# Designing an antibody against ribosomal protein uL23

The target is uL23, a protein of the large ribosomal subunit, from the Terrabacteria group. The site combines a stretch near its N-terminus, a helix with its following loop, and part of the C-terminal tail.

Target sequence: MASAYDIVLKPIITENTMDLAQAKKYTFKVAKDATRTQVKNAVEQAFEVEVAKVNIVNVNGKAKRLGRTAGRTAAYKKAIVTLTENSKTIEFFESL

Starting antibody Fv: VH: QVQLVQSGAEVKKPGASVKVSCKASGYTFTNHWMHWVRQAPGQGLEWMGRIIIKFNIIKYAPRLQDRVTMTRDTSTSTVYMELSSLRSEDTAVYYCARTRNRKYDYWGQGTTVTVSS VL: DVVMTQSPLSLPVTLGQPASISCKSSQSLENSKGKTYLNWFQQRPGQSPRRLIYEGKPDASGVPDRFSGSGSGTDFTLKISRVEAEDVGVYYCMQTARDPDTFGQGTRLEIK

Computed backbone of the complex, before any changes:
């Protein structure tokens, strides 16, 4: 079975996703072929949390310009993971 | 075989800082968490904080968060703990300990830090 | 913080007799699926801690059968069926259910 870190690739941290984190909703870039169940199990293992649900979003690449060439950012899958009420939280920043 | 090898004993004066290292070997360094736990002479164990190595996500014990800094270097498979503004009550043995799935399965040998005037 | 309270703090025992150590938590250590996040460690004199019980059950690797854990919710017990000389040391319970991880005060087991 794939490692949790083969499924959950990195946290996605923006002002909007940090607002969601206050409601125990965390956003991750995940493997393109990951299922909701695989993401649930991977997040629970990787962060020692209890997951209530997973919402999958497939994000298309965006057009962009690099010098004289046109290209696209890579397509990716993201997951919005909602924790149960009694779960530990995931803190993406050290306390300052 | 899994090993966690810590740096040697330190003697420090109050107000100084100490930096303890923990070098991991025998496993994929980024697939586990690393914790720091200390033990004052004749006292129990106190959790200081931990790093999720893969993502460099760090949580400190609230009592220590203003004085402790934890870092890691994936190229050398090494975790560091630095404690500043040392006081005599910081005299302790400092341990690194590895976890996966909340299982503390390997501990370093401990590093004695003595804070005295 | 979850407070972990051990009793007794000092436990003199005659060789070959049973020993029992209590650990109580200020909050339940179970998740919604009934999993219990309570561990027991042994620290022999001059050594790093060693895990005896993981999530209420004996660790399969190298832990003698005379060690067993029981309990649920907030009340937990470590039992040693027949104390041997090598069992001298300090025993800690520890919870990983809630941040931060917290330890009991320790129980010093000695041979009388």
């Amino acid at each position: 079975m794939a490692s949790a870190y083969d499924i959950v690739l990195k946290p996605i941290i923006t002002e909007n996703t940090m607002d969601l984190a206050q409601a125990k909703k965390y956003t991750f870039k995940v493997a393109k072929d990951a299922t909701r169940t695989q993401v649930k199990n991977a997040v629970e293992q990787a962060f020692e949390v209890e997951v209530a649900k997973v919402n999958i979003v497939n994000v298309n690449g965006k057009a962009k310009r690099l010098g004289r060439t046109a290209g696209r950012t890579a397509a990716y899958k993201k997951a919005i993971v909602t924790l149960t009420e009694n779960s530990k939280t995931i803190e993406f920043f050290e306390s300052l | 075989q899994v090993q966690l090898v810590q740096s040697g004993a330190e003697v420090k004066k109050p107000g100084a800082s100490v930096k303890v290292s923990c070098k991991a070997s025998g496993y994929t360094f980024t697939n586990h968490w690393m914790h720091w736990v200390r033990q004052a002479p004749g006292q129990g164990l106190e959790w200081m904080g931990r790093i999720i190595i893969k993502f460099n996500i760090i949580k400190y014990a609230p009592r220590l968060q203003d004085r402790v800094t934890m870092t890691r270097d994936t190229s050398t498979s090494t975790v560091y703990m630095e404690l500043s503004s040392l006081r005599s009550e910081d005299t302790a043995v400092y341990y690194c300990a590895r976890t996966r799935n909340r299982k503390y399965d390997y501990w370093g040998q401990g590093t004695t830090v003595t804070v005295s005037s | 913080d979850v407070v972990m309270t051990q009793s007794p703090l000092s436990l003199p025992v005659t060789l070959g007799q049973p020993a029992s150590i209590s650990c109580k938590s200020s909050q339940s250590l179970e998740n919604s699926k009934g999993k219990t996040y309570l561990n027991w460690f042994q620290q022999r004199p001059g050594q790093s801690p060693r895990r005896l019980i993981y999530e209420g059950k004996p660790d399969a690797s190298g832990v003698p059968d005379r060690f067993s854990g029981s309990g649920s919710g907030t009340d937990f017990t470590l039992k040693i069926s027949r104390v041997e000389a090598e069992d001298v040391g300090v025993y800690y319970c520890m919870q990983t259910a809630r941040d931060p991880d917290t330890f009991g005060q320790g129980t010093r087991l000695e041979i009388k």

All structures and binding outcomes here are computational predictions, and none comes from an assay. Numbering is sequential along each chain, and antibody residues are always marked heavy or light.

At the start, the first two heavy-chain loops cover target Tyr5 and Phe47, and the third meets target Glu48. The light chain reaches target Glu50 and Lys88. Each design mutates the current lead, initially the starting antibody, and is compared with it.

## 1. Heavy I52N, heavy N56G, light A97L

Heavy Ile52 rests against target Phe47, heavy Asn56 has no steady partner, and light Ala97 grazes target Lys88. What do these mutations do?

Predicted binding is essentially unchanged, so the current lead stays. Heavy Asn52 hydrogen-bonds to target Tyr5 and the Ala46 backbone, perhaps offsetting the lost packing. Elsewhere, heavy Thr99 gains a hydrogen bond to target Glu48, while heavy Arg50 nears the similarly charged target Lys88.

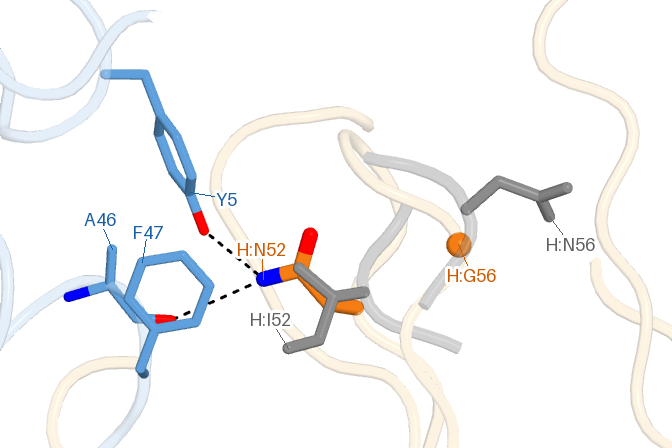
Heavy I52N and N56G near target Tyr5, Ala46 and Phe47, with old side chains gray, new ones orange and target residues blue. In every panel, a dashed line is a polar contact in that particular model; the text counts only contacts that most of the models share.

## 2. Heavy W33L, heavy N101L, light D99R

Heavy Trp33 contacts target Phe47 and Glu48 and hydrogen-bonds to the Ala46 backbone. Heavy Asn101 brushes target Gln45 and Glu48, and light Asp99 forms a salt bridge with target Lys88. How does replacing them fare?

Predicted affinity decreases sharply, and the design is dropped. No reliable pose emerges. Placing a positive charge opposite target Lys88 and removing an aromatic ring are both plausible causes.

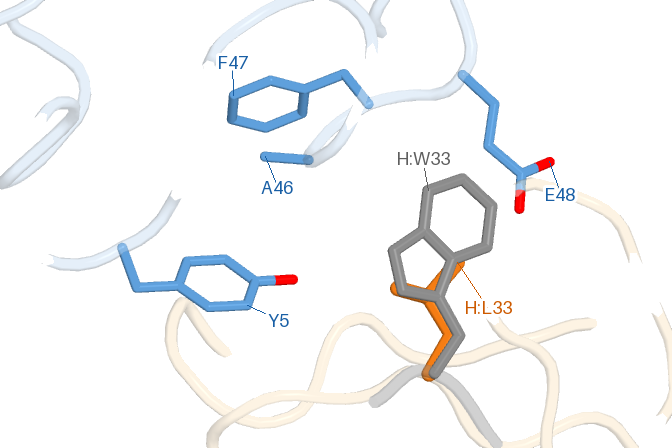
Heavy W33L laid onto the current lead's pose, near target Ala46, Phe47 and Glu48.

## 3. Heavy T30S, light R98I

Heavy Thr30 just reaches target Tyr5, while light Arg98 skims target Asn86 and Lys88. What follows from changing both?

Predicted binding stays about level, and neither mutation is kept. The new residues remain peripheral. Light Asp101 loses its salt bridge to target Lys88, which suggests that this bridge is dispensable.

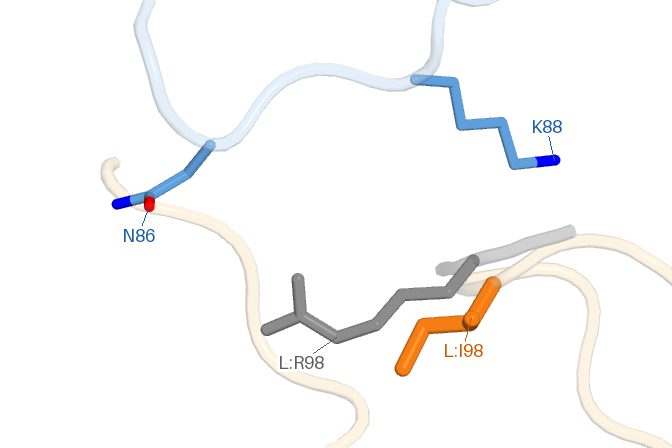
Light R98I beside target Asn86 and Lys88.

## 4. Heavy K54A, heavy I58R, light K33V

Heavy Lys54 lies against target Tyr5, heavy Ile58 grazes target Glu94, and light Lys33 sits near the positive target Lys40. What is the effect of redistributing these charges?

The combination is expected to hurt and is set aside. The complex cannot be modelled confidently. Alanine may be too short to cover target Tyr5, though either other mutation could contribute.

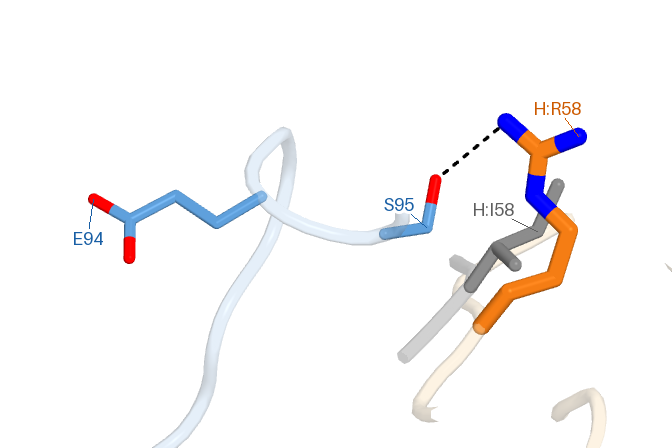
Heavy I58R near target Glu94 and Ser95.

## 5. Heavy K54H, heavy R102Y, light K57S

Heavy Lys54 contacts target Tyr5, while light Lys57 has no steady partner. Heavy Arg102 packs against and hydrogen-bonds to target Glu48, close to target Lys88. What happens without these basic side chains?

Predicted affinity hardly moves, and the current lead remains. Heavy His54 still covers target Tyr5. Heavy Tyr102 preserves the contacts with target Glu48 and adds a hydrogen bond to the Val49 backbone, so the rings appear to be adequate substitutes.

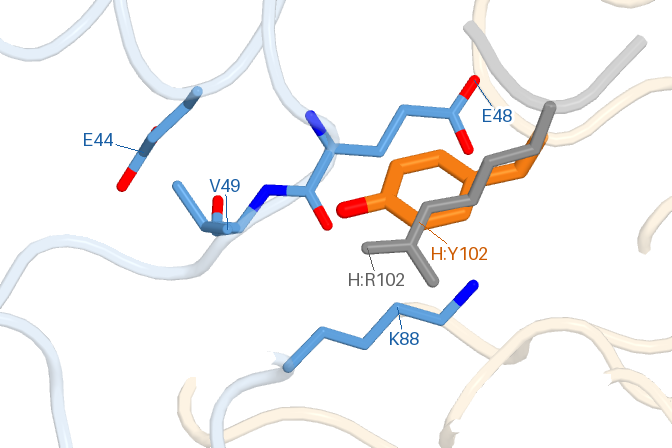
Heavy R102Y among target Glu44, Glu48, Val49 and Lys88.

## 6. Heavy W33Y, F55Y and I58T

Heavy Trp33 meets target Ala46, Phe47 and Glu48. Heavy Phe55 nestles among target Tyr5, Leu9, Lys10, Pro11 and Phe47, while heavy Ile58 skims target Glu94. How do hydroxyl-bearing replacements compare?

Predicted binding is about the same, and none is carried forward. Heavy Tyr33 hydrogen-bonds to the target backbone at Ala46 and Phe47, and heavy Tyr55 does so at Val8. Retaining both rings probably preserves the important packing.

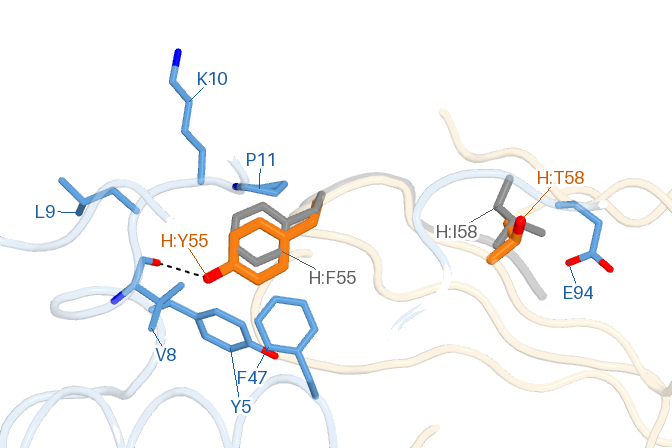
Heavy F55Y and I58T with target Tyr5, Val8, Pro11, Phe47 and Glu94.

## 7. Heavy N101P, light R98N

Heavy Asn101 lightly touches target Gln45 and Glu48, as light Arg98 does target Asn86 and Lys88. What do proline and asparagine bring?

Predicted binding is reduced, so the current lead stands. There is no dependable pose, and the faint original contacts do not explain the loss. Proline might distort the third heavy-chain loop.

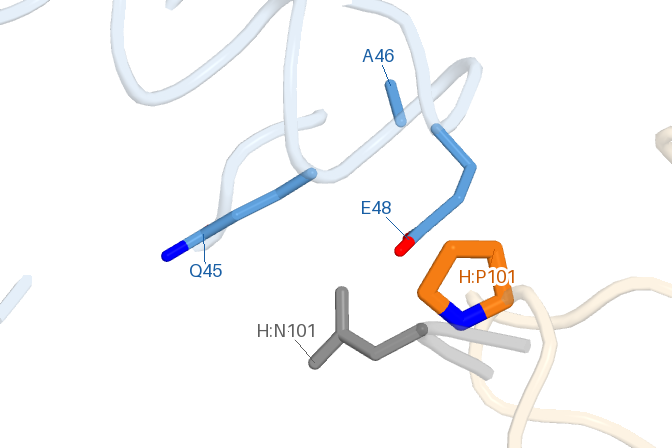
Heavy N101P beside target Gln45, Ala46 and Glu48.

## 8. Heavy F55R and R102Y

Heavy Phe55 occupies the patch around target Tyr5, Pro11 and Phe47, and heavy Arg102 holds target Glu48. How does this pair of mutations perform?

It is expected to hurt badly and is discarded, with no trustworthy pose. Since design 5 tolerates heavy R102Y, suspicion falls on heavy F55R, which brings charge to a largely nonpolar patch beside target Lys10.

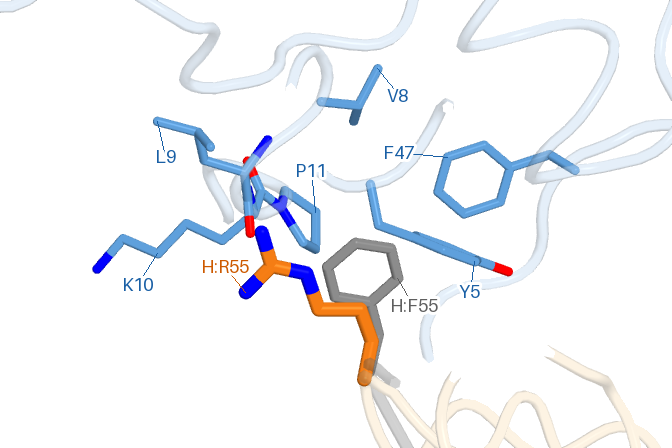
Heavy F55R laid onto the current lead's pose, near target Tyr5, Lys10, Pro11 and Phe47.

## 9. Heavy R100E and R102L

Heavy Arg100 has no steady target contact, whereas heavy Arg102 engages target Glu48 near Lys88. What comes of replacing both arginines?

Predicted affinity increases greatly, and this design becomes the current lead. Heavy Leu102 rests on target Glu48 without the former hydrogen bonds, and heavy Glu100 finds no steady partner. Heavy Lys54 gains a hydrogen bond to the target Tyr5 backbone, while light Asp101 loses its bridge to target Lys88.

A less positive loop may sit more comfortably near target Lys88. However, design 5 also removes heavy Arg102 without benefit, and neither mutation here can be credited alone.

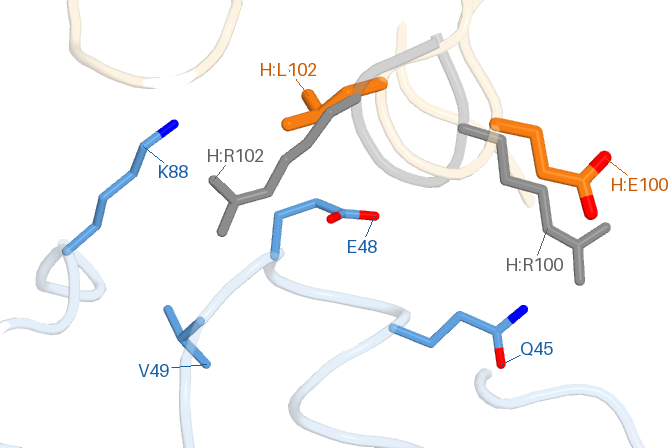
Heavy R102L and R100E with target Gln45, Glu48, Val49 and Lys88.

## 10. Heavy L102I, light K33L

Heavy Leu102 contacts target Glu48. In the current lead, light Lys33 forms a salt bridge with target Glu44, near Lys40. How do isoleucine and leucine fare here?

Predicted binding is strongly reduced, and both mutations are dropped. The pose is uncertain, but leucine cannot form that salt bridge, and isoleucine's branching near the backbone may fit the heavy-chain loop poorly.

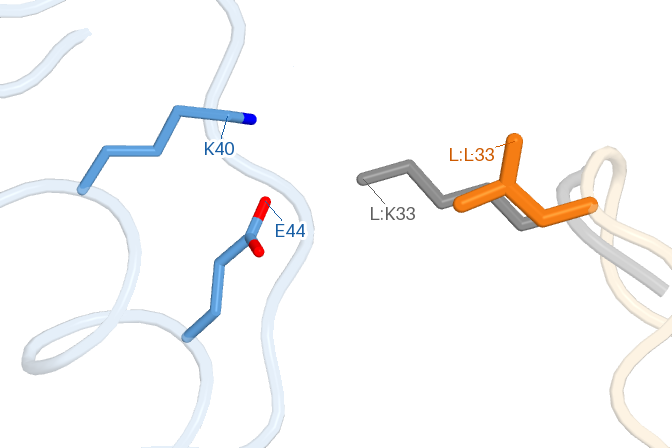
Light K33L laid onto the current lead's pose, beside target Lys40 and Glu44.

## 11. Heavy I57V and N101S

Heavy Ile57 now spans target Phe47 and Phe92, while heavy Asn101 brushes target Gln45 and Glu48. What does shortening both do?

Predicted affinity decreases steeply, leaving the current lead in place. Heavy Val57 reaches target Phe92 but no longer Phe47, and heavy Ser101 remains marginal. Lost hydrophobic packing is the likelier cause, although the mutations are not separated.

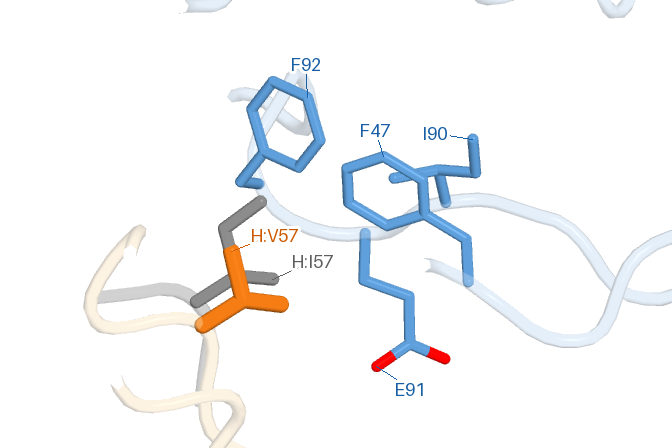
Heavy I57V near target Phe47, Ile90, Glu91 and Phe92.

## 12. Heavy N31H, heavy F55Y, light K33R

Heavy Asn31 touches target Tyr5, heavy Phe55 fills the patch around target Val8, Pro11 and Phe47, and light Lys33 pairs with target Glu44. What is the result of enlarging each?

Predicted binding is improved, and all three mutations enter the current lead. Heavy His31 stays against target Tyr5, and heavy Tyr55 adds a hydrogen bond to the target Val8 backbone. Light Arg33 keeps the salt bridge and also reaches target Glu50. These additions may act together, since design 6 includes heavy F55Y without a gain.

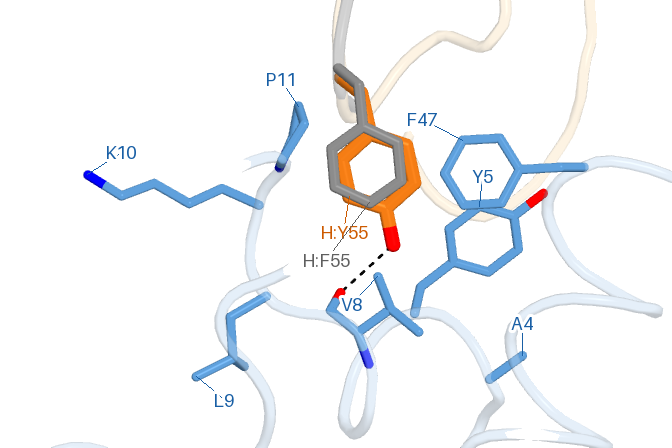
Heavy F55Y among target Tyr5, Val8, Lys10, Pro11 and Phe47.

## 13. Heavy I57S, light N31H, light R33Y

Heavy Ile57 contacts target Phe47 and Phe92. Light Asn31 grazes target Glu50, and light Arg33 engages target Glu44 and Glu50. How does this combination compare?

It is expected to hurt considerably and is not kept. Heavy Ser57 hydrogen-bonds to the target Glu91 backbone but loses Phe47. Light Tyr33 offers target Glu44 a hydrogen bond in place of a salt bridge, and heavy Lys59 loses its bridge to target Glu91. The new bonds apparently cannot repay those losses.

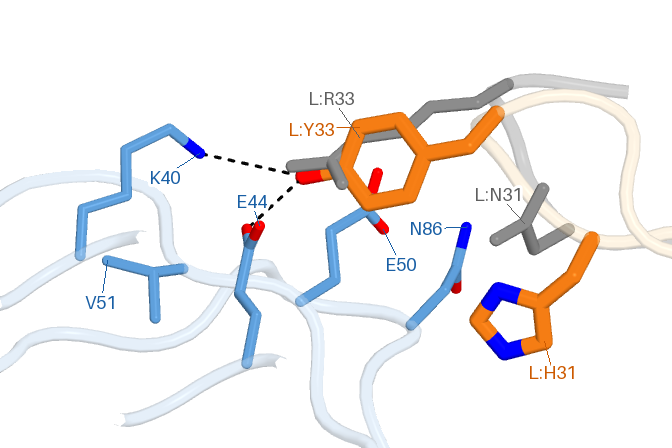
Light R33Y and N31H near target Lys40, Glu44, Glu50 and Asn86.

## 14. Heavy W33F, I52N and Y55F

Heavy Trp33, Ile52 and Tyr55 all press against target Phe47. The two aromatics also hydrogen-bond to the target backbone, at Ala46 and Val8 respectively. What happens when all three change?

Predicted binding is roughly unchanged, and the current lead is retained. Both phenylalanines keep touching target Phe47 without those hydrogen bonds. Heavy Asn52 now bonds to the target Ala46 backbone, possibly compensating in part.

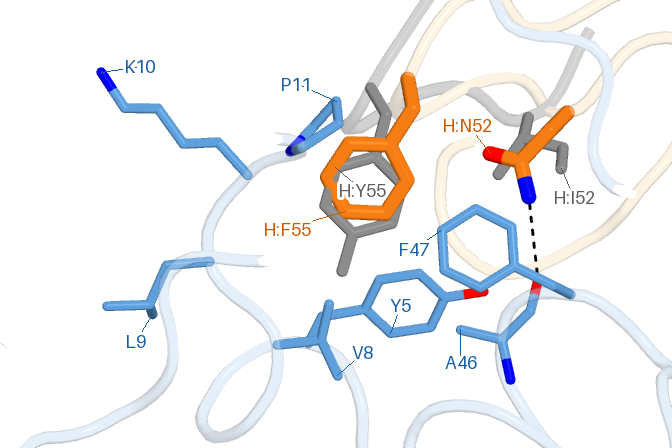
Heavy Y55F and I52N with target Tyr5, Val8, Ala46 and Phe47.

## 15. Heavy T30E, Y55R and N101F

Heavy Thr30 skims target Tyr5, heavy Asn101 skims target Gln45 and Glu48, and heavy Tyr55 sits among target Tyr5, Val8, Lys10, Pro11 and Phe47. Where do these mutations leave the design?

Predicted affinity decreases greatly, so the design is dropped. No convincing pose results. As in design 8, arginine replacing the ring at heavy position 55 is a likely, though not isolated, cause.

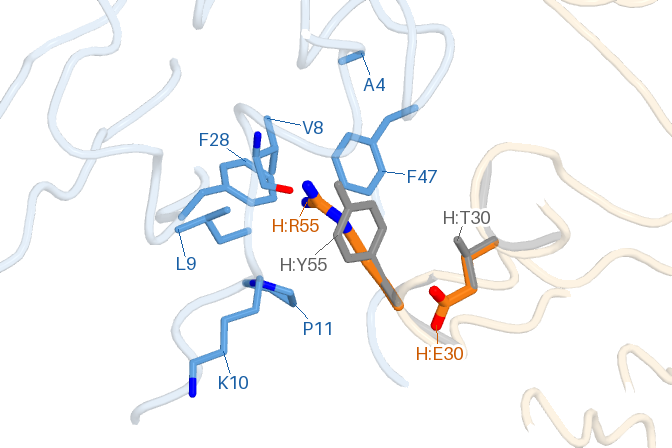
Heavy Y55R and T30E laid onto the current lead's pose, near target Val8, Lys10, Pro11 and Phe47.

## What this target wants from a binder

Design 12 is the best overall, with predicted binding far better than the start. It carries heavy N31H, F55Y, R100E and R102L, plus light K33R.

Final sequence: VH: QVQLVQSGAEVKKPGASVKVSCKASGYTFTHHWMHWVRQAPGQGLEWMGRIIIKYNIIKYAPRLQDRVTMTRDTSTSTVYMELSSLRSEDTAVYYCARTENLKYDYWGQGTTVTVSS VL: DVVMTQSPLSLPVTLGQPASISCKSSQSLENSRGKTYLNWFQQRPGQSPRRLIYEGKPDASGVPDRFSGSGSGTDFTLKISRVEAEDVGVYYCMQTARDPDTFGQGTRLEIK

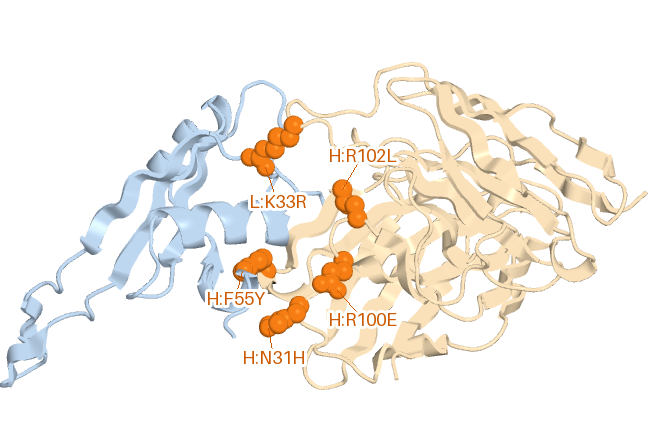
The whole final complex, with the target pale blue, the binder pale orange and side chains that differ from the start as orange spheres.

The predictions favor hydrophobic coverage of target Tyr5, Phe47 and Phe92. That means aromatic rings at heavy positions 33 and 55, with some freedom in ring type, and isoleucine at heavy 57. Heavy 31 and 54 suit side chains able to rest on target Tyr5, while heavy 52 tolerates isoleucine or asparagine.

Around this core, they favor heavy Glu100 together with heavy Leu102, and a positive residue at light 33 facing target Glu44. The best design also retains salt bridges from heavy Lys59 to target Glu91 and from light Asp99 to target Lys88.

The predictions argue against arginine at heavy 55 or light 99, leucine at heavy 33, smaller residues at heavy 57, proline at heavy 101 and uncharged residues at light 33. Because every design combines mutations, each of these single-position preferences remains an inference.